Researcher: The binder covers a patch where a helix and its neighbouring loops meet an exposed strand, on the 13 kDa major membrane protein from Francisellaceae. It is an 89-residue minibinder.

Target sequence: MMTLQEEKIQAPVFFKEYVKGRFILNIGEYNHPLILSATQVLEYQDKIDDIQSIKKSHLDLILATNPEIILIGTGEKQLLPPLEIINQIAKAGKSVDFMASDTACKTYNLLVNENRNVSCIII

Starting binder: MEEEEIKKRVEEFLKEYPAFKFSEKELKILVKVLAEVLKEDDKDLEFEERVQKLAIKAQKKLRKEYAKKGIKARPNAAALYVIVKYLLQ

Predicted structure:
């Protein structure tokens, strides 16, 4: 279980706690993988079970928000997302990175607190 | 592969993918790290596994070098993966 410290985060959406399979945000609790823009939780149709489930439909949702930075939280360990997804984001001229989800949550919080236009997929 | 060739090819890659950013200081370190890491390429492995292993090694070495030089950035895992893949092709 990972608990983020009490913070002075000035953002519409941010992570308060991450535990395998559960996310606690300032705006609510979720028991499934998340797709976030800098300002909201995005609803998606195609089920995400693991890092290999990420597909174009999920990416299209994120790109529609015109982010500058896209983070991919891959779960408990840093795993390689589908290569095609990374390449598509890079071709769109956007910054992309991937990391274990606890790191992704912390990074997302830092970036939204700096008013950066960050989006993420967190598993 | 020699550092000069790696530098040339990384610069070519970064011109095509400008969203991946490396400062001049970071780029010098990256080239040296890649020169070391590429020597450890195990050609008996599948291509994608080779890329993944080398990119992971590169990220770990870059983290250490950044810490030594006071650079407060996390090396981008996605950038390293795509750069290593580019270099091995």
């Amino acid at each position: 279980m990972m608990t983020l410290q009490e913070e002075k985060i000035q953002a519409p959406v941010f992570f308060k706690e991450y535990v395998k399979g559960r996310f606690i945000l300032n705006i609510g609790e979720y028991n499934h993988p998340l797709i976030l823009s800098a300002t909201q939780v995005l609803e998606y149709q195609d089920k995400i079970d693991d890092i290999q489930s990420i597909k174009k439909s999920h990416l299209d949702l994120i790109l529609a928000t015109n982010p500058e930075i896209i983070l991919i939280g891959t779960g408990e360990k840093q795993l390689l997302p589908p290569l095609e997804i990374i390449n598509q984001i890079a071709k769109a001229g956007k910054s992309v990175d991937f990391m274990a989800s606890d790191t992704a949550c912390k990074t997302y919080n830092l970036l939204v607190n700096e008013n950066r236009n960050v989006s993420c997929i967190i598993i | 592969m020699e550092e000069e060739e790696i530098k040339k090819r990384v610069e070519e890659f970064l011109k095509e993918y400008p969203a991946f950013k490396f400062s001049e200081k970071e780029l010098k370190i990256l080239v040296k790290v890649l020169a070391e890491v590429l020597k450890e390429d195990d050609k008996d492995l599948e291509f994608e596994e080779r890329v993944q292993k080398l990119a992971i090694k590169a990220q770990k070495k870059l983290r250490k070098e950044y810490a030594k030089k006071g650079i407060k950035a996390r090396p981008n895992a996605a950038a390293l993966y795509v750069i290593v893949k580019y270099l091995l092709q």

What is that surface like?

Modeller: Largely hydrophobic, lined by the target's L80, L83, I86, A90, V96 and F98, with Q78, D97 and the strand backbone available for hydrogen bonds. Structures and effects on binding here are all computational judgements, not measurements. Each candidate carries substitutions in the binder and is compared with the reference, the best design so far.

Researcher: What do R74K and N76D do together?

Modeller: Predicted affinity decreases sharply, and the candidate has no reliable placement. In the reference, these loop residues grip the target's strand: R74 forms a salt bridge with D97 and hydrogen bonds to Q78 and the F98 backbone, while N76 bonds to the V96 backbone. Lysine offers fewer bonding geometries, and aspartate puts negative charge near the target's D97. Either could be responsible.

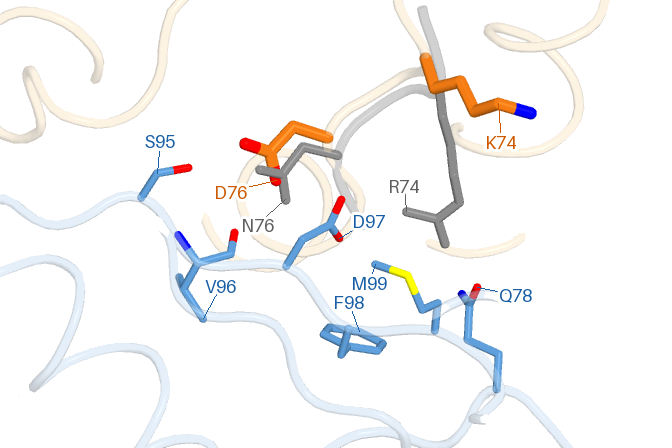
R74K and N76D laid onto the earlier pose near target Q78, V96 and D97, with old side chains gray, new ones orange and target residues blue. The close-ups each come from a single predicted structure, whose polar contacts are dashed; the text follows the consensus of the predictions, so the two can differ.

Researcher: And P75H with K85E?

Modeller: The pair is predicted to diminish binding greatly, again without a dependable pose. P75 has no lasting target contact, though its rigidity may shape the loop. K85, in the binder's fourth helix, rests against the target's L83. Loop flexibility and charge reversal cannot be separated here.

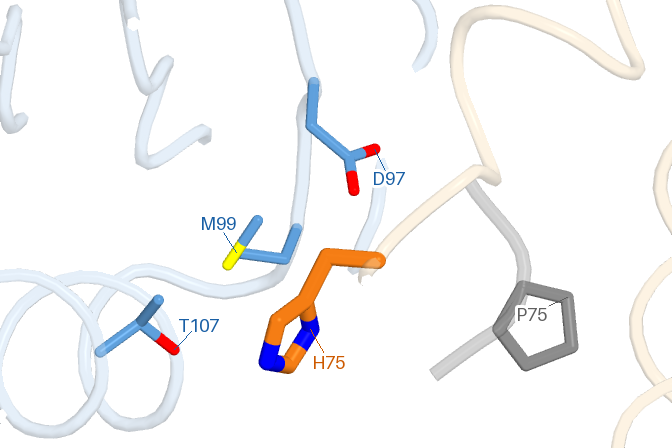
P75H laid onto the earlier pose near target D97 and M99.

Researcher: How about A19G with A77V?

Modeller: Predicted affinity decreases. In its loop, G19 trades alanine's contact with the target's K94 and S95 for a backbone hydrogen bond to A90. V77, in the fourth helix, keeps alanine's backbone bond to the target's D97 and its contact with F98. Some contacts even appear nearby, so the contacts don't readily explain the loss.

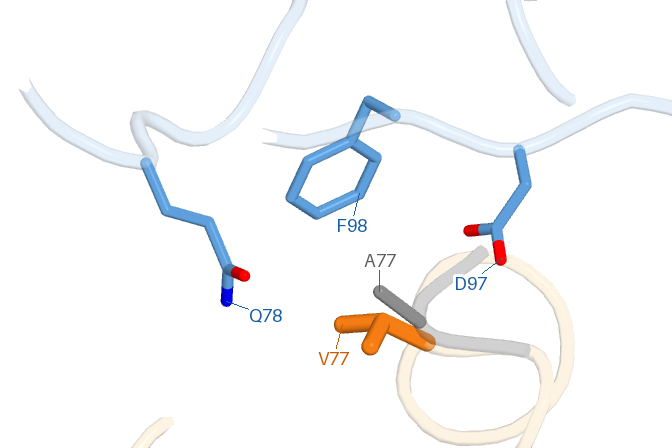
A77V beside target Q78, D97 and F98.

Researcher: What happens with F20Y alone?

Modeller: It is predicted to diminish binding. The binder's F20 sits in a loop, snug against the target's A90 and V96, whereas tyrosine only grazes them and I86. The added hydroxyl probably fits poorly on this nonpolar surface.

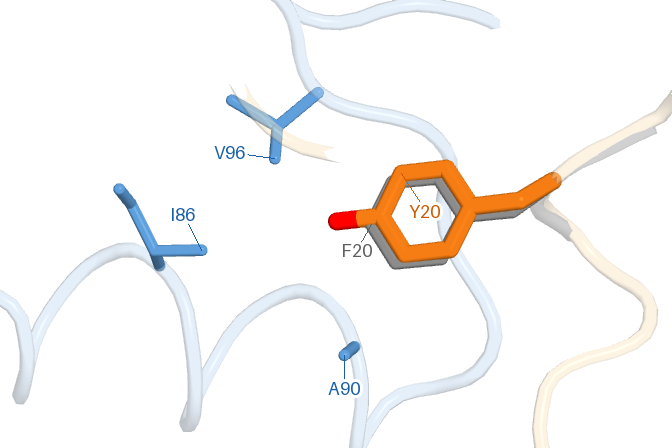
F20Y near target I86, A90 and V96.

Researcher: And V82L?

Modeller: Predicted affinity increases substantially, making this the new reference. From the fourth helix, valine just brushes the target's I86 and N87, while leucine settles against I86. Its extra reach likely closes a hydrophobic gap, and leucine also suits a helix better.

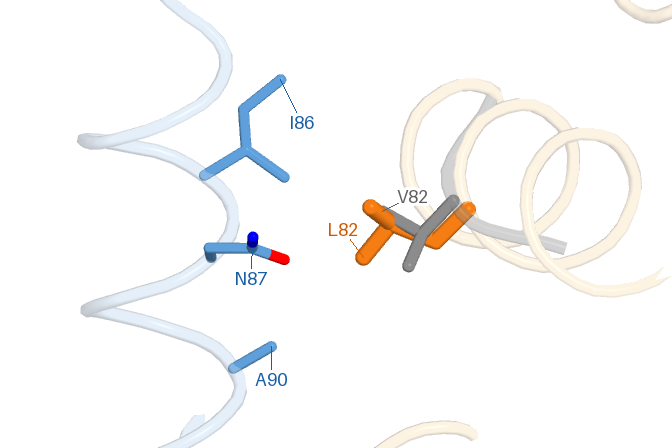
V82L facing target I86, N87 and A90.

Researcher: What about A19L with L82T?

Modeller: There is a large decrease in predicted affinity, with no trustworthy pose. A19 lies close against the target's G93, K94 and S95, where leucine may be too bulky. Threonine is shorter and more polar than L82, so it could also forfeit the contact with the target's I86.

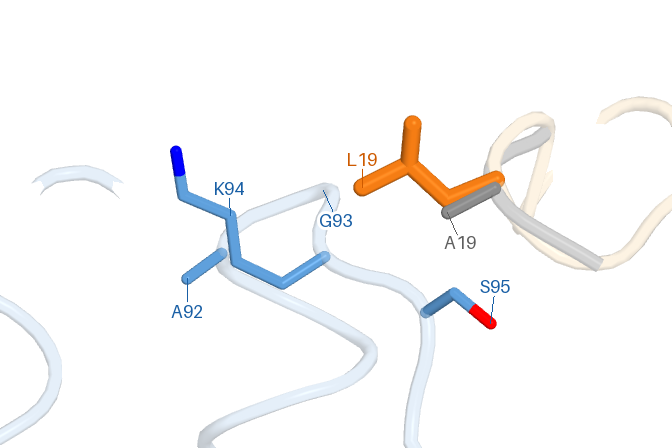
A19L laid onto the earlier pose by target G93, K94 and S95.

Researcher: How do E48Q and P75L fare?

Modeller: They are predicted to diminish binding strongly. Q48, in the third helix, actually meets the target's L83 more fully than glutamate does, and position 75 still only skims the target's D97. But the binder's R74 loses its hold on the target's Q78, F98 and M99. Removing the adjacent proline may unsettle the loop, though neither substitution is isolated.

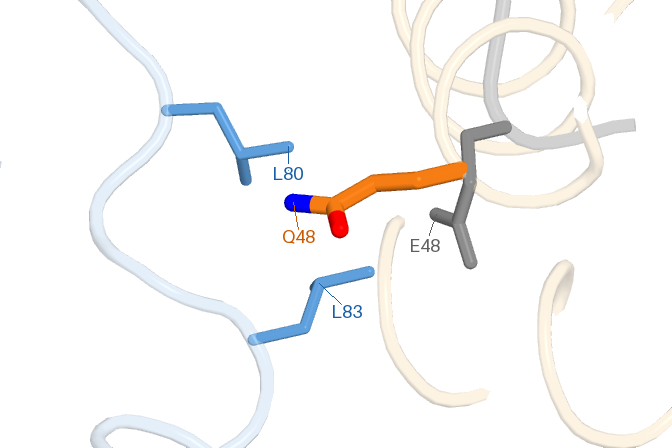
E48Q near target L80 and L83.

Researcher: Suppose A77D comes with L82V.

Modeller: Predicted affinity decreases steeply, and the pose is uncertain. Returning to valine undoes the earlier gain, but the starting design has valine and still holds a pose. That points to additional harm from D77, plausibly repulsion from the target's D97, to which A77 bonds through its backbone.

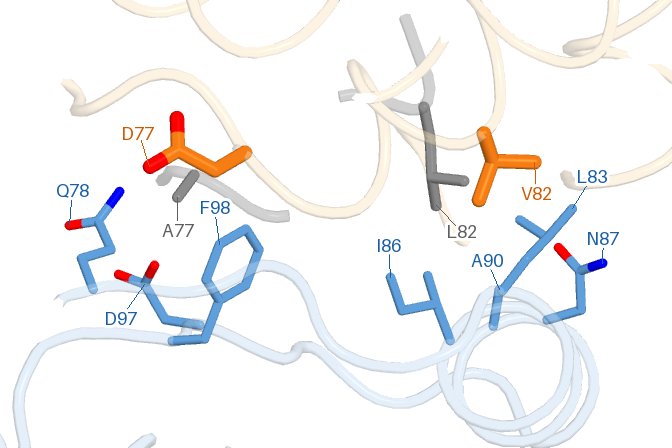
A77D and L82V with target I86, D97 and F98.

Researcher: And Y17E with Y81K?

Modeller: Binding is predicted to diminish greatly, and no convincing complex emerges. The binder's Y17 lies in a loop over the target's A90 and K91, while Y81 in the fourth helix covers the target's L80 and L83. Both broad rings give way to flexible, charged side chains, which probably cover these surfaces poorly. Their shares of the loss are unknown.

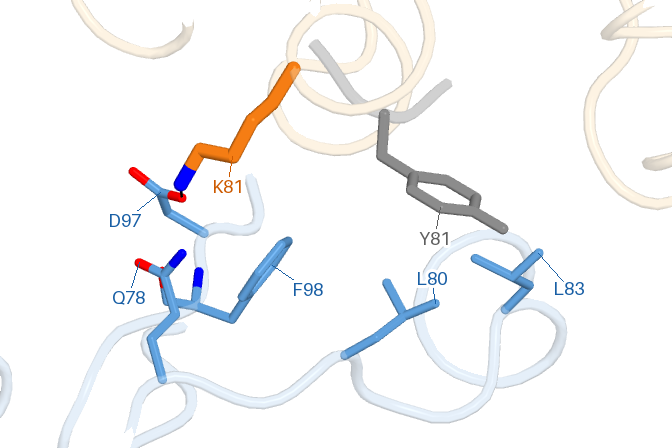
Y81K near target L80, L83 and F98.

Researcher: What of A77K with L82V?

Modeller: Predicted affinity decreases by a wide margin. K77 gains a salt bridge with the target's D97 and a hydrogen bond to the F98 backbone, and V82 still meets the target's I86. However, the binder's R74 loses its own D97 bridge, and both it and Q59 lose their bonds to the target's Q78. Lysine seems to displace existing interactions, but the return to valine could explain the decrease by itself.

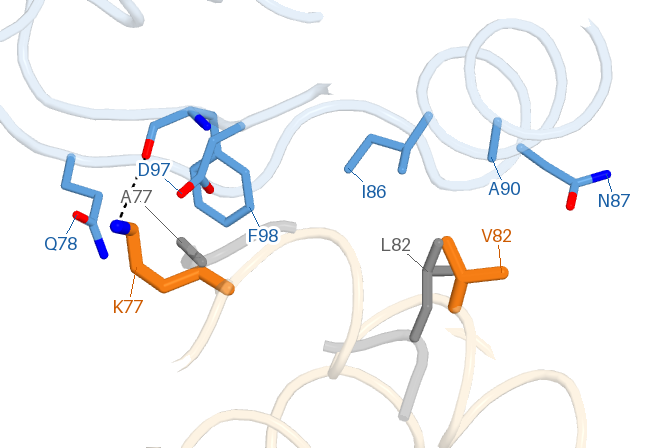
A77K and L82V with target Q78, I86, D97 and F98.

Researcher: What does A78F do?

Modeller: It is predicted to diminish binding severely, leaving the placement unresolved. A78, in the fourth helix, nestles against the target's V96 and F98. There is probably no room for a ring, however well its hydrophobicity matches.

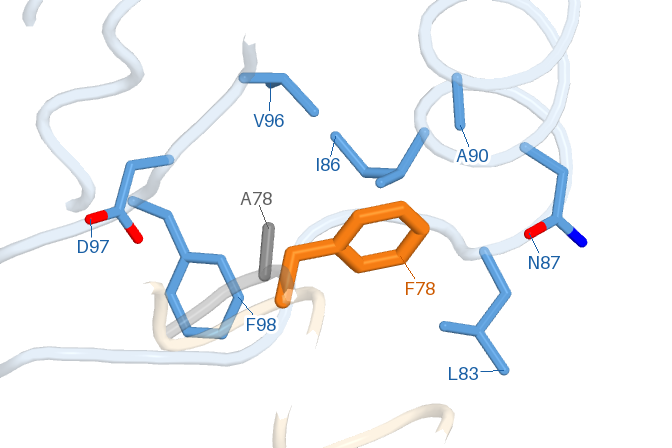
A78F among target I86, V96 and F98.

Researcher: And F20A?

Modeller: A large decrease in predicted affinity follows. Alanine gives up the ring's contact with the target's V96 and scarcely reaches A90. The binder shifts, making some new contacts but pulling its A19 away from the target's K94 and S95. Together with the tyrosine result, this suggests that position 20 needs both bulk and a nonpolar tip.

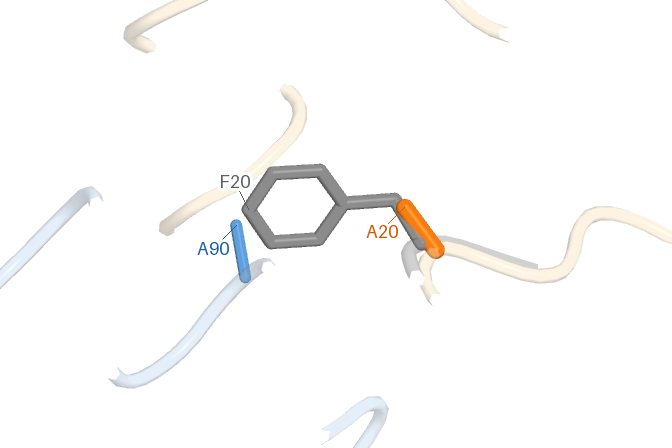
F20A near target A90, with the old binder laid onto the new pose.

Researcher: How about K69N with A77N?

Modeller: The pair is predicted to boost binding, and the reference now carries both alongside V82L. Position 69, in the third helix, has no lasting target contact either way. N77 keeps alanine's contacts and adds hydrogen bonds to the target's Q78 and F98 backbone. The binder's A78 gains a backbone bond to the target's D97, while its I56 and Y81 meet the target's L80 and F98, respectively. In exchange, the binder's Q59 and R74 lose their bonds to the target's Q78, and R74 its salt bridge. A compact, neutral amide plausibly suits this polar edge, although K69N may contribute.

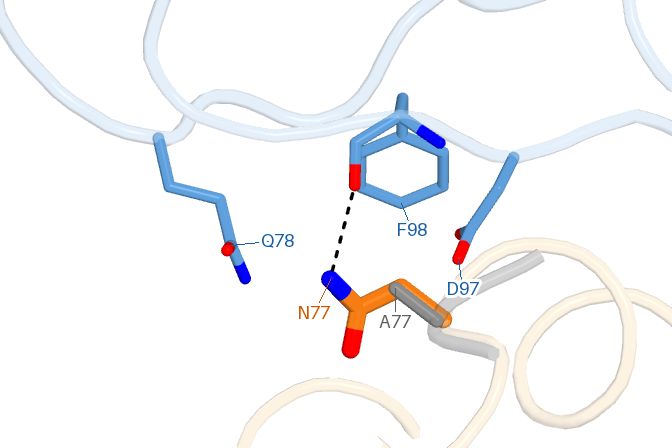
A77N beside target Q78, D97 and F98.

Researcher: What comes of A55F?

Modeller: Predicted affinity is essentially unchanged, so the reference stays. Phenylalanine reaches from the third helix to the target's L80 and F98, where alanine makes no regular contact. Yet the binder's I56 loses the target's L80, and its L82 and K85 lose the target's L83. Gains and losses appear to cancel.

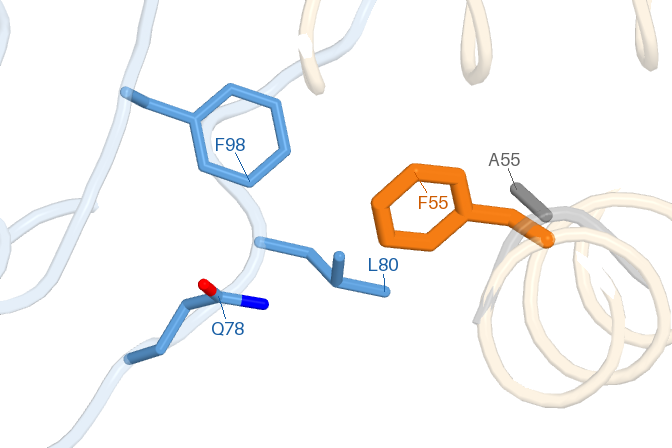
A55F near target L80 and F98.

Researcher: And R63T with N76K?

Modeller: These are predicted to diminish binding considerably. Position 63, in the third helix, stays clear of the target. K76 loses asparagine's hydrogen bond to the target's V96 backbone and only brushes D97, despite the complementary charge. The binder's L82 also slips off the target's L83. The missing hydrogen bond is a likely cause, but R63T is not excluded.

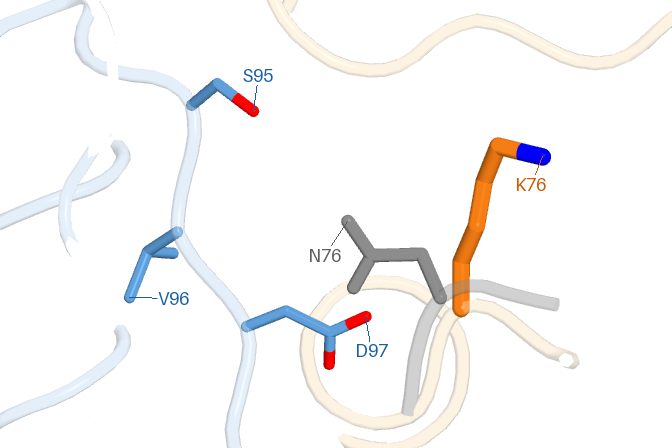
N76K beside target V96 and D97.

Researcher: What about R74Y?

Modeller: Predicted affinity decreases. In this reference, R74 only lightly touches the target's Q78, M99 and T103. Tyrosine keeps none of those contacts, and the binder's L82 loses the target's L83. Arginine's reach or charge may still help even without its salt bridge.

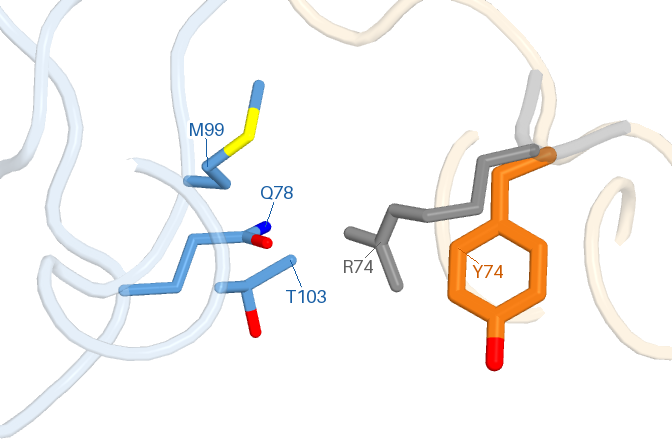
R74Y near target Q78, M99 and T103.

Researcher: How does L27E with Q59A turn out?

Modeller: Binding is predicted to diminish greatly. Position 27, in the second helix, makes no sustained target contact, and alanine at 59 removes only glancing ones with the target's Q78, L80 and F98. Yet the binder's I56, Y81 and L82 lose contact with the target's L80, I86 and L83, respectively. Charge at 27 might disturb the binder's own fold, but that is conjecture.

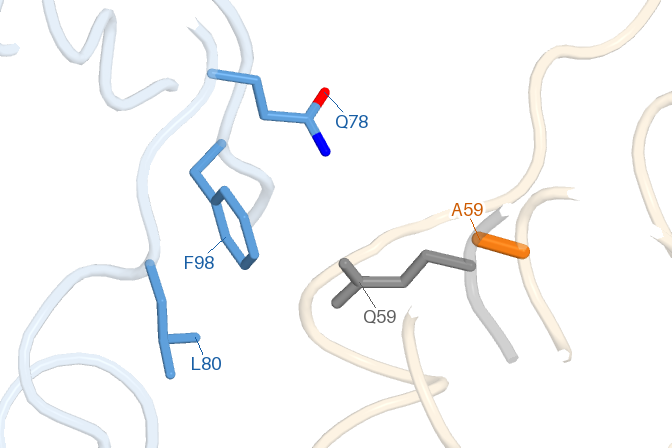
Q59A near target Q78, L80 and F98.

Researcher: And A78M with L82F?

Modeller: Predicted affinity decreases heavily, with no credible pose. In the reference, A78 fits against the target's V96 and F98, and L82 against the target's L83, I86 and N87. Enlarging both probably crowds the interface. That agrees with A78F, but leaves the effect of L82F alone unknown.

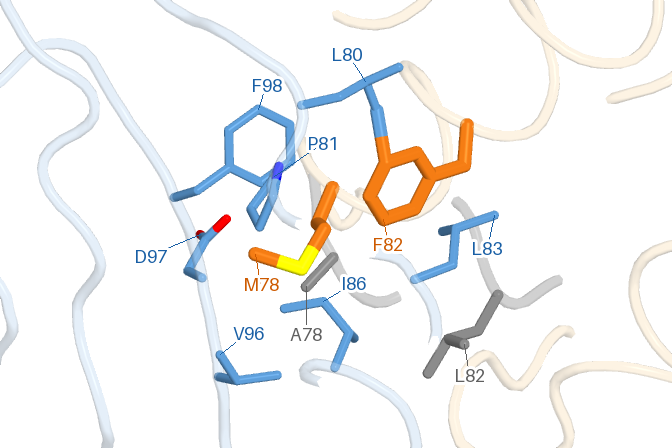
A78M and L82F among target L83, I86, V96 and F98.

Researcher: Which design is best overall?

Modeller: The one carrying V82L, K69N and A77N. Its predicted affinity is far above the start's, and its interface is modelled with confidence.

Final binder: MEEEEIKKRVEEFLKEYPAFKFSEKELKILVKVLAEVLKEDDKDLEFEERVQKLAIKAQKKLRKEYAKNGIKARPNNAALYLIVKYLLQ

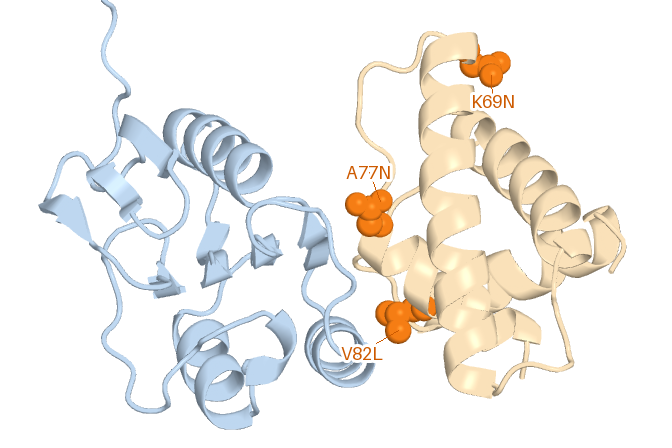
The final complex, with the target pale blue, the binder pale orange and side chains that differ from the start as orange spheres.

Researcher: So what does this target want from a binder?

Modeller: The predictions favor closely fitted hydrophobic side chains: binder L82 against the target's L83 and I86, F20 against A90 and V96, and a small A78 against V96 and F98. On the less direct evidence of paired substitutions, they favor keeping the binder's Y17, A19 and Y81, with asparagines at 76 and 77 hydrogen bonding to the target's strand. The binder's R74, and probably P75, are worth retaining in the adjoining loop.

They disfavor bulk at binder position 78, shrinking 82, and either trimming the ring at 20 or giving it a hydroxyl. Charge at 76 or 77 looks risky, especially negative charge beside the target's D97. Added contacts that cost existing ones, as with A55F, bring no predicted benefit.